# Editing a minibinder against a CheW-like protein

The target is a CheW-like domain-containing protein from Chlorobiales.

Target sequence: MNTHVQNFFEIRIGRFFFAIQAQYVRRALPVVPHIDVPLMRPNFGGIVLYNKHFVPKLFLDSLLGIGLYRTSVTVTTDSTVILEVDGTVFCSTVNEVDTVASIGDSHIMAVEKSPEFGSPIFPRRDYLLGYFEHRQKSIYILDMLRLHHDSFAVGRNV

Starting binder: MTKEELLEKILGNPLFPEVLGAMSKAELSDKKVEKVENSDEKEAAYLAVIFTSDKSIEFLEKSVEKAKKNGSEYLKDFEEMLNLAKELRKEVNK

In silico complex, binder last:
């Protein structure tokens, strides 16, 4: 008898809630100031110096196509999540981070069944693996492997 | 080119975040750079150490080999980054 449970971190970006599988999350921090790198590609927001490590900053809202701008680094209630996918470490600023309940696989639904699916401002479907209901919120599971593949040349340079 | 000019070109290469992200697990440690008092100069020096490290050069060499083998659209960018890192290492070691 096997029960399959996944652990997630919940993040909020604008009006949407997302889940990141816990294996991809290294740290959640208060907002961390970034160092501008003017010539970085459009979806990158500079670099962050954290605990003797330089980490590139990626704009998740831009990648998800949800029509927002970079999450402001001047908003003190924002959070920074440090992520690692296939040996690439990067970070993003999000509006909120919460610790994760364990979610059984049977509670994960197809994104197309979400009541929000079809909204013109809905996130890019290609980056979502599914969703679940938790604390009266629809929470969309991010496809971190696909995000890495599309965002970083090393992910595409198989 | 000066060390500063080479570093600016590295920062402007589209693969800067990729290389930095691949090297980010390495803790910043260099005895000469630890003695630098100005914080902006110290940050630039650590970036130079990261990009001129043996690990970074090996990563870039392997990435160029993969890019050639797979016909990657990023081949020229990997080659440019590798050349810049090698030139910067030569200038740092003067």
């Amino acid at each position: 008898m096997n029960t399959h449970v996944q652990n997630f971190f919940e993040i909020r970006i604008g009006r949407f809630f997302f889940a990141i599988q816990a294996q991809y999350v290294r740290r959640a921090l208060p907002v961390v100031p970034h160092i501008d790198v003017p010539l970085m590609r459009p979806n990158f927001g500079g670099i962050v110096l954290y605990n003797k490590h330089f980490v590139p900053k990626l704009f998740l809202d831009s990648l998800l196509g949800i029509g927002l701008y970079r999450t402001s680094v001047t908003v003190t209630t924002d959070s920074t999540v440090i992520l690692e996918v296939d040996g690439t470490v990067f970070c993003s600023t999000v509006n909120e981070v919460d610790t994760v309940a364990s979610i059984g696989d049977s509670h994960i639904m197809a994104v197309e069944k979400s009541p929000e699916f079809g909204s013109p401002i809905f996130p890019r479907r290609d980056y979502l693996l599914g969703y679940f209901e938790h604390r009266q919120k629809s929470i969309y599971i991010l496809d971190m492997l696909r995000l890495h593949h599309d965002s970083f040349a090393v992910g595409r340079n198989v | 080119m000066t060390k500063e000019e080479l570093l600016e070109k590295i920062l402007g290469n589209p693969l800067f975040p990729e290389v930095l992200g691949a090297m980010s697990k390495a803790e910043l440690s260099d005895k000469k750079v630890e003695k630098v008092e100005n914080s902006d100069e110290k940050e630039a020096a650590y970036l130079a150490v990261i990009f001129t490290s043996d690990k970074s050069i090996e990563f870039l060499e392997k990435s160029v080999e993969k890019a050639k083998k797979n016909g990657s659209e990023y081949l020229k960018d990997f080659e440019e980054m590798l050349n810049l890192a090698k030139e910067l290492r030569k200038e740092v070691n003067k």

Every structure and outcome here comes from computer prediction, not from measurement.

## Glu27→Arg + Asn70→Leu + Phe78→Tyr

The binder's loop residue Glu27 rests against the target's Lys52, while its helical Asn70 grazes Asn157 and Phe78 meets Val154. Is this variant predicted to bind more strongly or more weakly than the incumbent, the best design so far?

Result: More weakly. No reliable complex emerges. Arginine may repel the target's Lys52, though the edits cannot be judged separately.

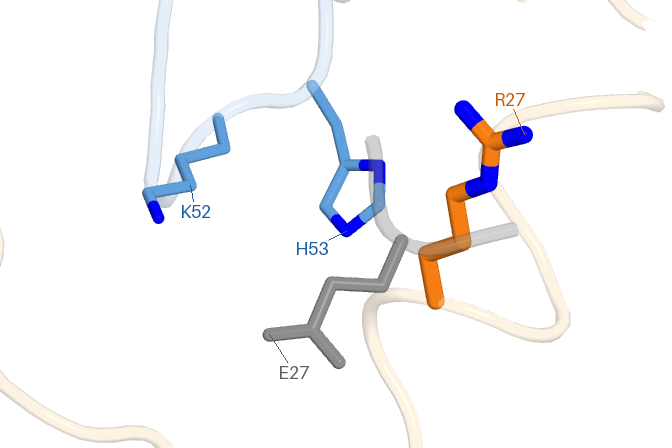
Glu27→Arg near the target's Lys52 and His53, with the old side chain gray, the new one orange and target residues blue. Dashes in these pictures mark polar contacts in a single prediction; some don't hold up in repeat predictions, and the text doesn't count them.

## Glu43→Gln + Lys62→Glu + Met81→Leu

Glu43, in the binder's fourth helix, leans on the target's Phe54; Lys62 and Met81 make no lasting contact. Does the variant lose predicted affinity?

Result: Yes, it does. Its placement is uncertain, and the original contacts offer little explanation.

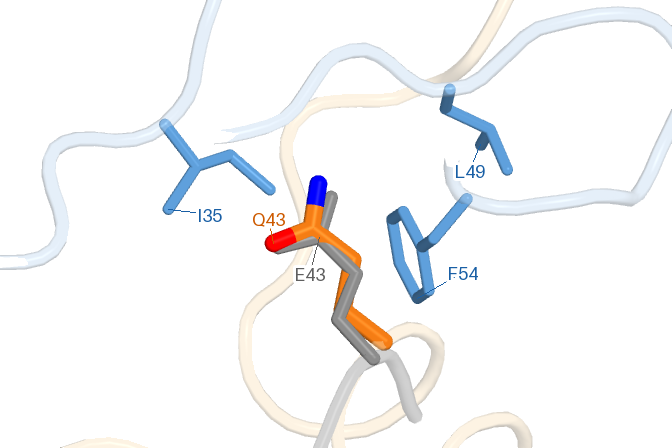
Glu43→Gln with the target's Ile35, Leu49 and Phe54.

## Leu20→Phe + Glu27→Asp + Tyr46→Leu

Leu20, in the binder's second helix, sits against the target's Ile47, Phe54 and Pro56. Glu27 meets the target's Lys52, and Tyr46 skims its Phe54. Is the variant predicted to be stronger than the incumbent?

Result: No, much weaker. With no dependable structure, one guess is that a rigid ring fits this hydrophobic patch less well than leucine.

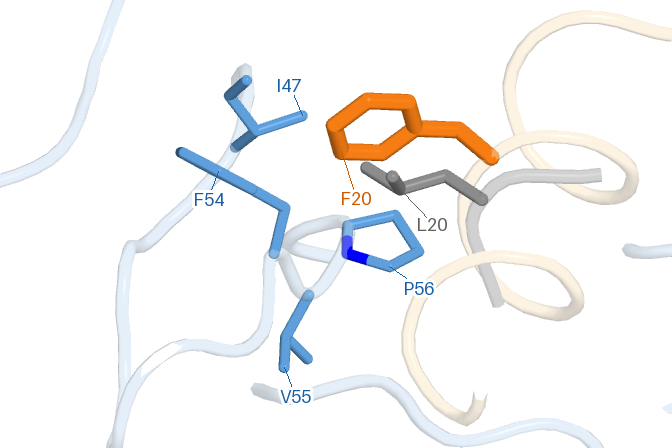
Leu20→Phe with the target's Ile47, Phe54 and Pro56.

## Ser24→Arg + Ser63→Arg + Asn70→Ser

The binder's Ser24, in helix two, hydrogen-bonds with the target's His53 and Phe54 and touches Val89. Ser63 and Asn70 only brush the target's Asn157. Is the expected binding stronger or weaker?

Result: Weaker. The binder finds no clear position. Arginine may be too large for a spot where serine reaches the target's backbone.

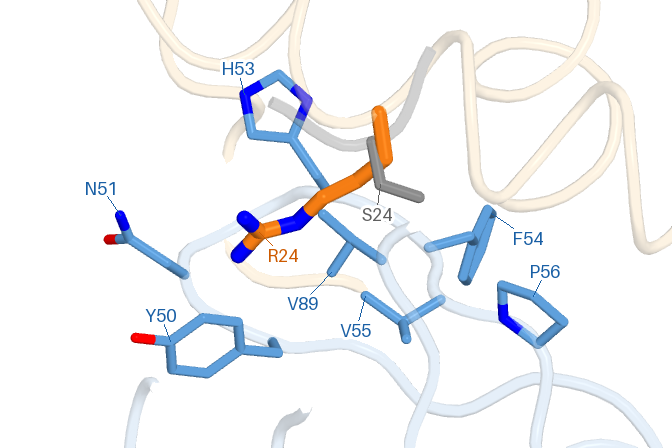
Ser24→Arg with the target's His53, Phe54 and Val89.

## Leu20→Glu + Leu47→Glu + Lys66→Leu

Both binder leucines cover the target's Ile47 and Phe54, with Leu20 also reaching Pro56. Lys66 grazes the target's Asn157. Is affinity predicted to fall?

Result: Yes, sharply. The complex is unresolved, plausibly because burying carboxylates against a greasy surface strips away their water without supplying a partner.

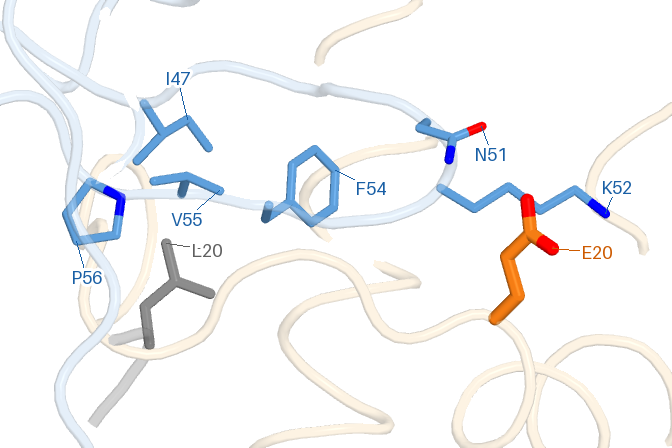
Leu20→Glu, overlaid on the earlier design's pose, with the target's Ile47, Phe54 and Pro56.

## Pro17→Thr + Glu27→Pro + Lys66→Glu

Pro17, early in the binder's second helix, touches the target's Met40, Phe44 and Pro56. Glu27 lies against the target's Lys52, and Lys66 near its Asn157. Does the model favor this variant over the incumbent?

Result: No, it is predicted to be far weaker. No trustworthy arrangement appears. Threonine's hydroxyl may suit that nonpolar patch poorly, but the other edits could also matter.

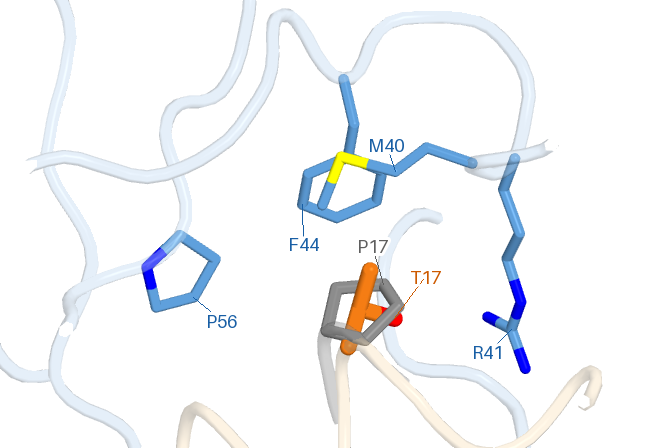
Pro17→Thr with the target's Met40, Phe44 and Pro56.

## Ala22→Leu + Ala26→Ser + Ala67→Val

The binder's Ala22 and Ala67 lightly touch the target's Gly87 and Asn157, respectively. Ala26, in the loop, hydrogen-bonds through its backbone to the target's His53. Stronger or weaker, by prediction?

Result: Weaker. The docking is uncertain. Each side chain grows, so crowding is possible, but the contacts identify no cause.

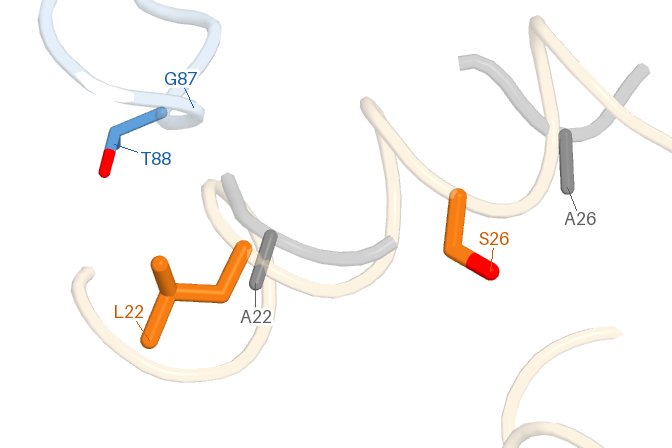
Ala22→Leu + Ala26→Ser near the target's Gly87 and Thr88.

## Glu18→Ala + Leu28→Gln + Lys66→Thr

The binder's helical Glu18 forms a salt bridge with the target's Arg41 and lies along Phe152, Ala153 and Val154. Loop residue Leu28 pairs backbones with the target's Lys52 and touches Phe54, while Lys66 skims Asn157. Does computed affinity drop?

Result: Yes, it drops. No convincing complex forms. Alanine probably covers too little surface, and glutamine may be too polar beside the target's Phe54.

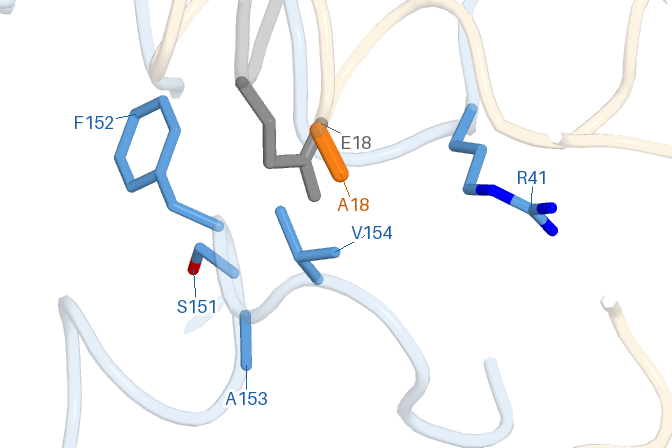
Glu18→Ala with the target's Arg41, Phe152, Ala153 and Val154.

## Glu18→Tyr + Lys25→Arg + Glu27→Gln

The binder's Glu18 and Lys25 form salt bridges with the target's Arg41 and Glu84, respectively, and Glu27 touches its Lys52. Is this a stronger binder in the model?

Result: No, about equivalent, so the incumbent stays. Tyr18 trades the salt bridge for contact with the target's Phe152, Val154 and Val158. Arg25 keeps its bridge but approaches the target's like-charged Arg26. Gln27 disengages, and the loop loses backbone bonds to the target's Lys52 and His53. Gains and losses may cancel.

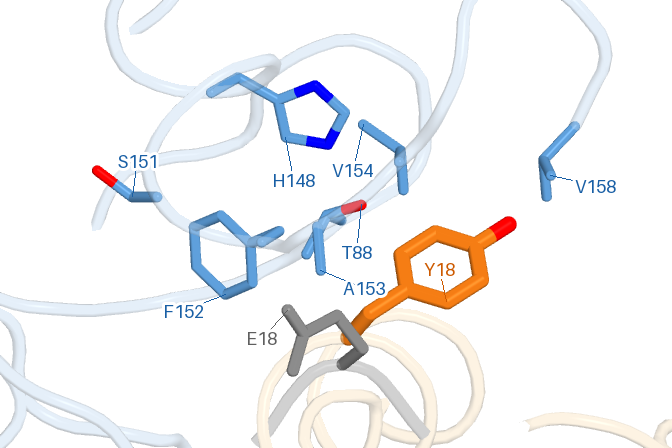
Glu18→Tyr with the target's Phe152, Val154 and Val158.

## Gly12→Val + Ser24→Asn + Ala67→Leu

Gly12, in the binder's first helix, brushes the target's Leu39. Ser24 hydrogen-bonds with the target's His53 and Phe54, and Ala67 grazes Asn157. Which way does predicted binding move?

Result: It weakens, and the binder's position is unclear. Both larger replacements for Ser24 have accompanied losses, suggesting tight space, though neither is tested alone.

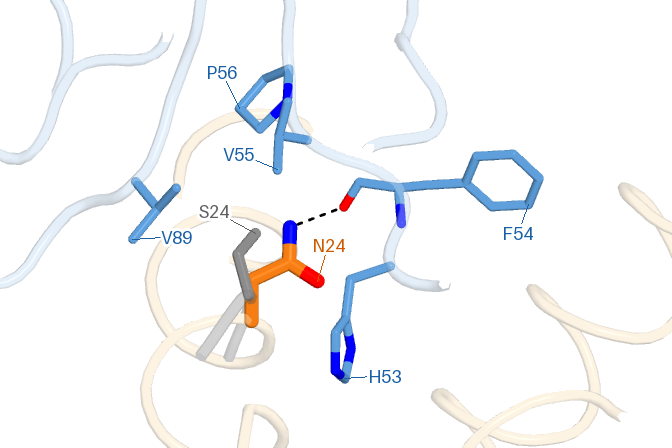
Ser24→Asn with the target's His53, Phe54 and Val89.

## Pro14→Glu + Phe16→Met + Gly21→Tyr

The binder's loop residue Pro14 makes a backbone hydrogen bond to the target's Arg41. In helix two, Phe16 touches the target's Val37, Met40 and Ile47, and Gly21 pairs backbones with Val89. Is any affinity expected to be lost?

Result: Yes. The modelled complex is unreliable. Glycine lets backbones approach closely, which tyrosine could obstruct.

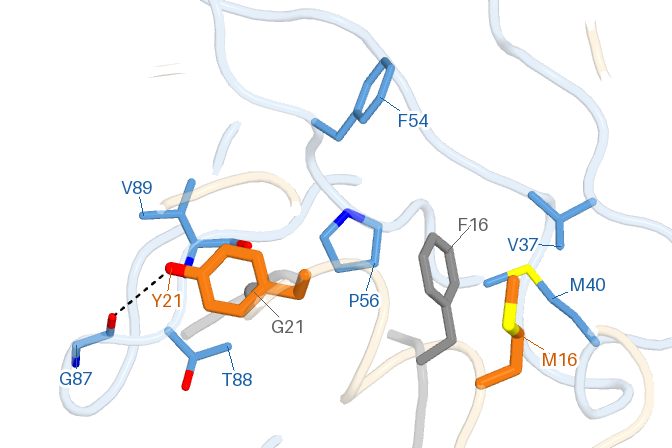
Gly21→Tyr + Phe16→Met with the target's Val37, Met40 and Val89.

## Pro17→Leu + Glu27→Pro + Leu28→Ile

The binder's Pro17 meets the target's Met40, Phe44 and Pro56. Glu27 and Leu28 both touch the target's Lys52, with Leu28 also on Phe54. Is the variant predicted to outbind the incumbent?

Result: Yes, by a wide margin, and it becomes the incumbent. The binder shifts, and Leu17 reaches the target's Phe44, Leu58, Ser151 and Phe152. Pro27 meets the target's His53, while Ile28 keeps Phe54 but loses the backbone bond to Lys52.

Leucine plausibly fills the hydrophobic patch better than proline. Credit remains shared, although Glu27→Pro also appeared in a much weaker prediction, so it is no guarantee of improvement.

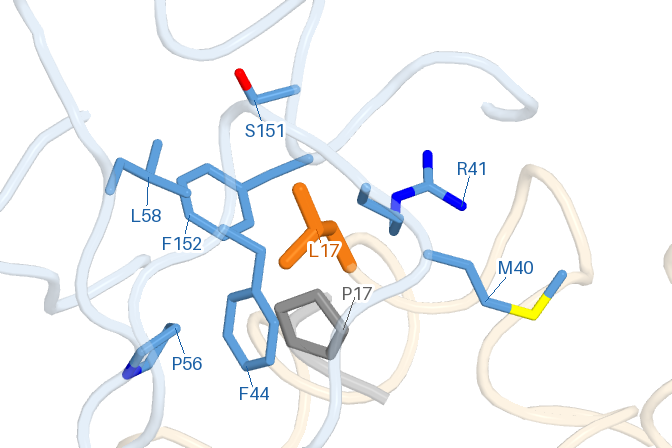
Pro17→Leu with the target's Phe44, Leu58, Ser151 and Phe152.

## Gly12→Tyr + Ala48→Val + Lys66→Arg

In the new incumbent, Gly12 just reaches the target's Arg41, while the helical Ala48 and Lys66 have no persistent partner. Is predicted binding stronger or weaker?

Result: Stronger, and these edits carry forward too. Tyr12 lies against the target's Leu39 and hydrogen-bonds to its backbone, Arg66 touches its Arg156, and Val48 stays clear.

The binder's Ile28 regains the backbone bond to the target's Lys52, Asp30 forms a salt bridge with that lysine, and Glu43 leaves the target's like-charged Asp36. Any of these could help. Tyrosine offers reach and a hydroxyl that the earlier valine lacked.

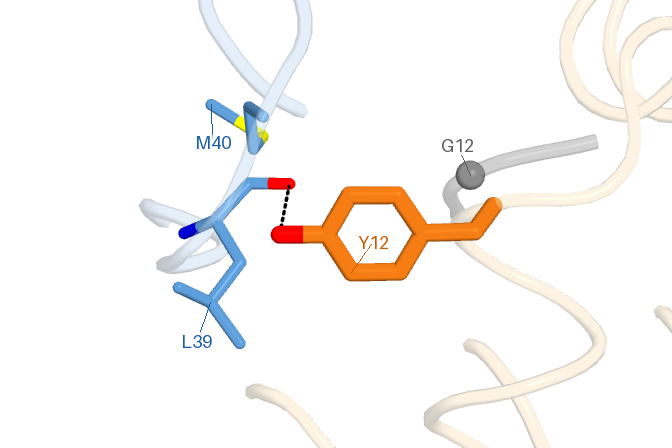
Gly12→Tyr with the target's Leu39 and Met40.

## Leu11→Phe + Leu20→Tyr + Glu41→Asn

The binder's Leu11, in helix one, touches the target's Val37, and Leu20 now covers Phe44, Ile47 and Pro56. Loop residue Glu41 has no regular contact. Does the variant give up predicted affinity?

Result: Yes, it does. Yet Phe11 extends to the target's Leu39, Met40, Arg41 and Phe44, and Tyr20 adds backbone hydrogen bonds to its Phe54 and Val55. Asn41 remains unengaged. These contacts do not explain the loss, and they show that touching more need not mean fitting better.

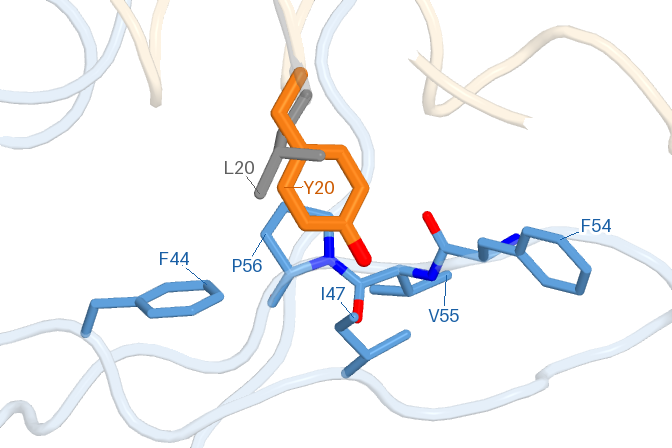
Leu20→Tyr with the target's Phe44, Ile47, Phe54, Val55 and Pro56.

## Ile28→Asn + Glu37→Gln + Glu73→Arg

The binder's Ile28 pairs backbones with the target's Lys52 and touches Phe54. Glu37, in helix three, meets the target's Leu49, and loop residue Glu73 grazes Val158. Is stronger binding expected?

Result: No, far weaker, with no settled placement. Like the earlier glutamine, asparagine at binder position 28 may be a poor cover for the target's Phe54.

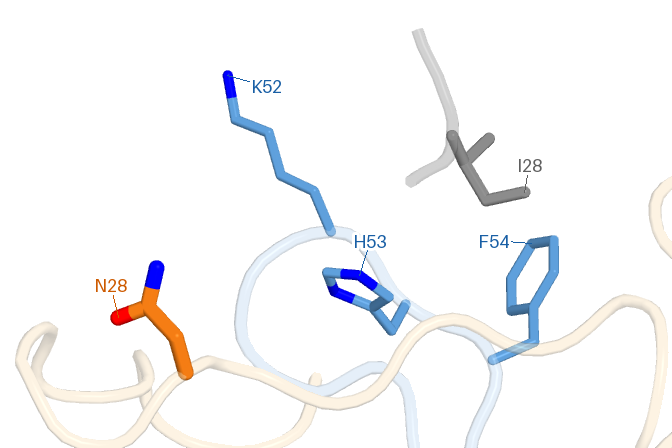
Ile28→Asn, overlaid on the earlier design's pose, with the target's Lys52, His53 and Phe54.

## Leu17→Tyr + Asp30→Asn + Ile50→Met

The binder's Leu17 touches the target's Phe44 and Phe152. Asp30 forms a salt bridge with the target's Lys52, and Ile50 rests on Phe54. Does the prediction come out stronger or weaker?

Result: Much weaker. The binder shifts, with Tyr17 leaving the target's Phe152 for Val37, Leu39 and Arg41 and bonding to Gly46's backbone. Asn30 loses the bridge, while Met50 keeps its contact. Tyrosine may be too bulky for leucine's seat.

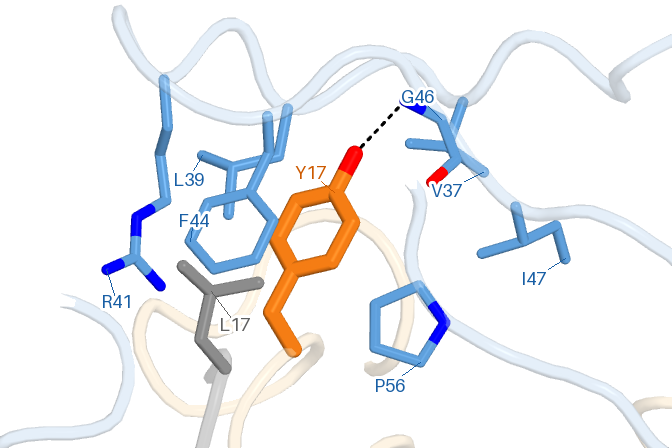
Leu17→Tyr with the target's Val37, Leu39, Arg41, Phe44 and Gly46.

## Leu17→Tyr + Leu20→Gln + Asn70→Tyr

The binder's two leucines share the target's Phe44, with Leu17 also on Phe152 and Leu20 on Ile47 and Pro56. Asn70 skims the target's Val158. Does modelled affinity decline?

Result: Yes, steeply. Tyr17 again bonds to the target's Gly46 in a shifted complex. Gln20 retains only the target's Pro56, and Tyr70 merely brushes Asn157. The repeated shift points to Tyr17, probably compounded by lost hydrophobic contact at position 20.

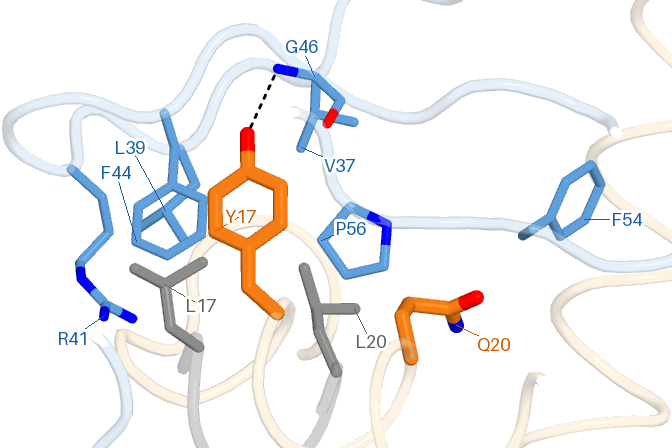
Leu17→Tyr + Leu20→Gln with the target's Phe44, Gly46 and Pro56.

## What this target wants

The best design carries Gly12→Tyr + Pro17→Leu + Glu27→Pro + Leu28→Ile + Ala48→Val + Lys66→Arg. It is predicted to bind far better than the start, with a confidently modelled interface.

Final binder: MTKEELLEKILYNPLFLEVLGAMSKAPISDKKVEKVENSDEKEAAYLVVIFTSDKSIEFLEKSVERAKKNGSEYLKDFEEMLNLAKELRKEVNK

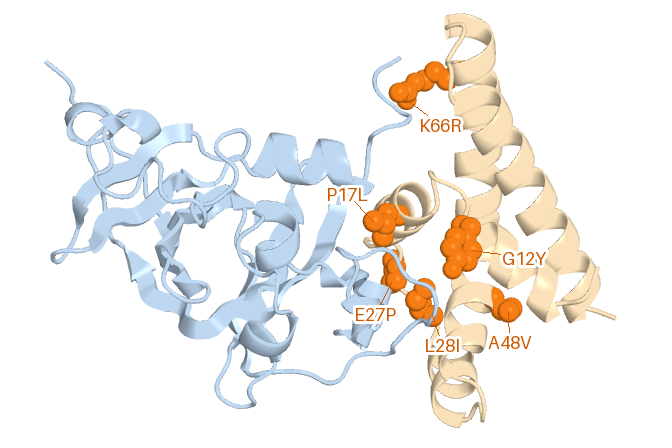
The whole final complex, with the target pale blue, the binder pale orange and side chains that differ from the start as orange spheres.

Although no edit is tested alone, the predictions favor medium-sized aliphatic side chains at the center: binder Leu17 and Leu20 against the target's Phe44, Ile47, Pro56 and Phe152, and Ile28 against its Phe54, alongside Tyr46 and Ile50.

Around that center, they favor polar groups with specific partners. The binder's Tyr12, Glu18 and small Ser24 hydrogen-bond to the target's backbone, while Lys25 and Asp30 pair with the target's Glu84 and Lys52. Position 18 seems to accept tyrosine too.

The predictions argue against aromatic or polar replacements at binder positions 17 and 20, polar ones at 28, and added bulk at 21 and 24. Side chains that fit the hydrophobic surface while leaving room for backbone hydrogen bonds appear to serve best.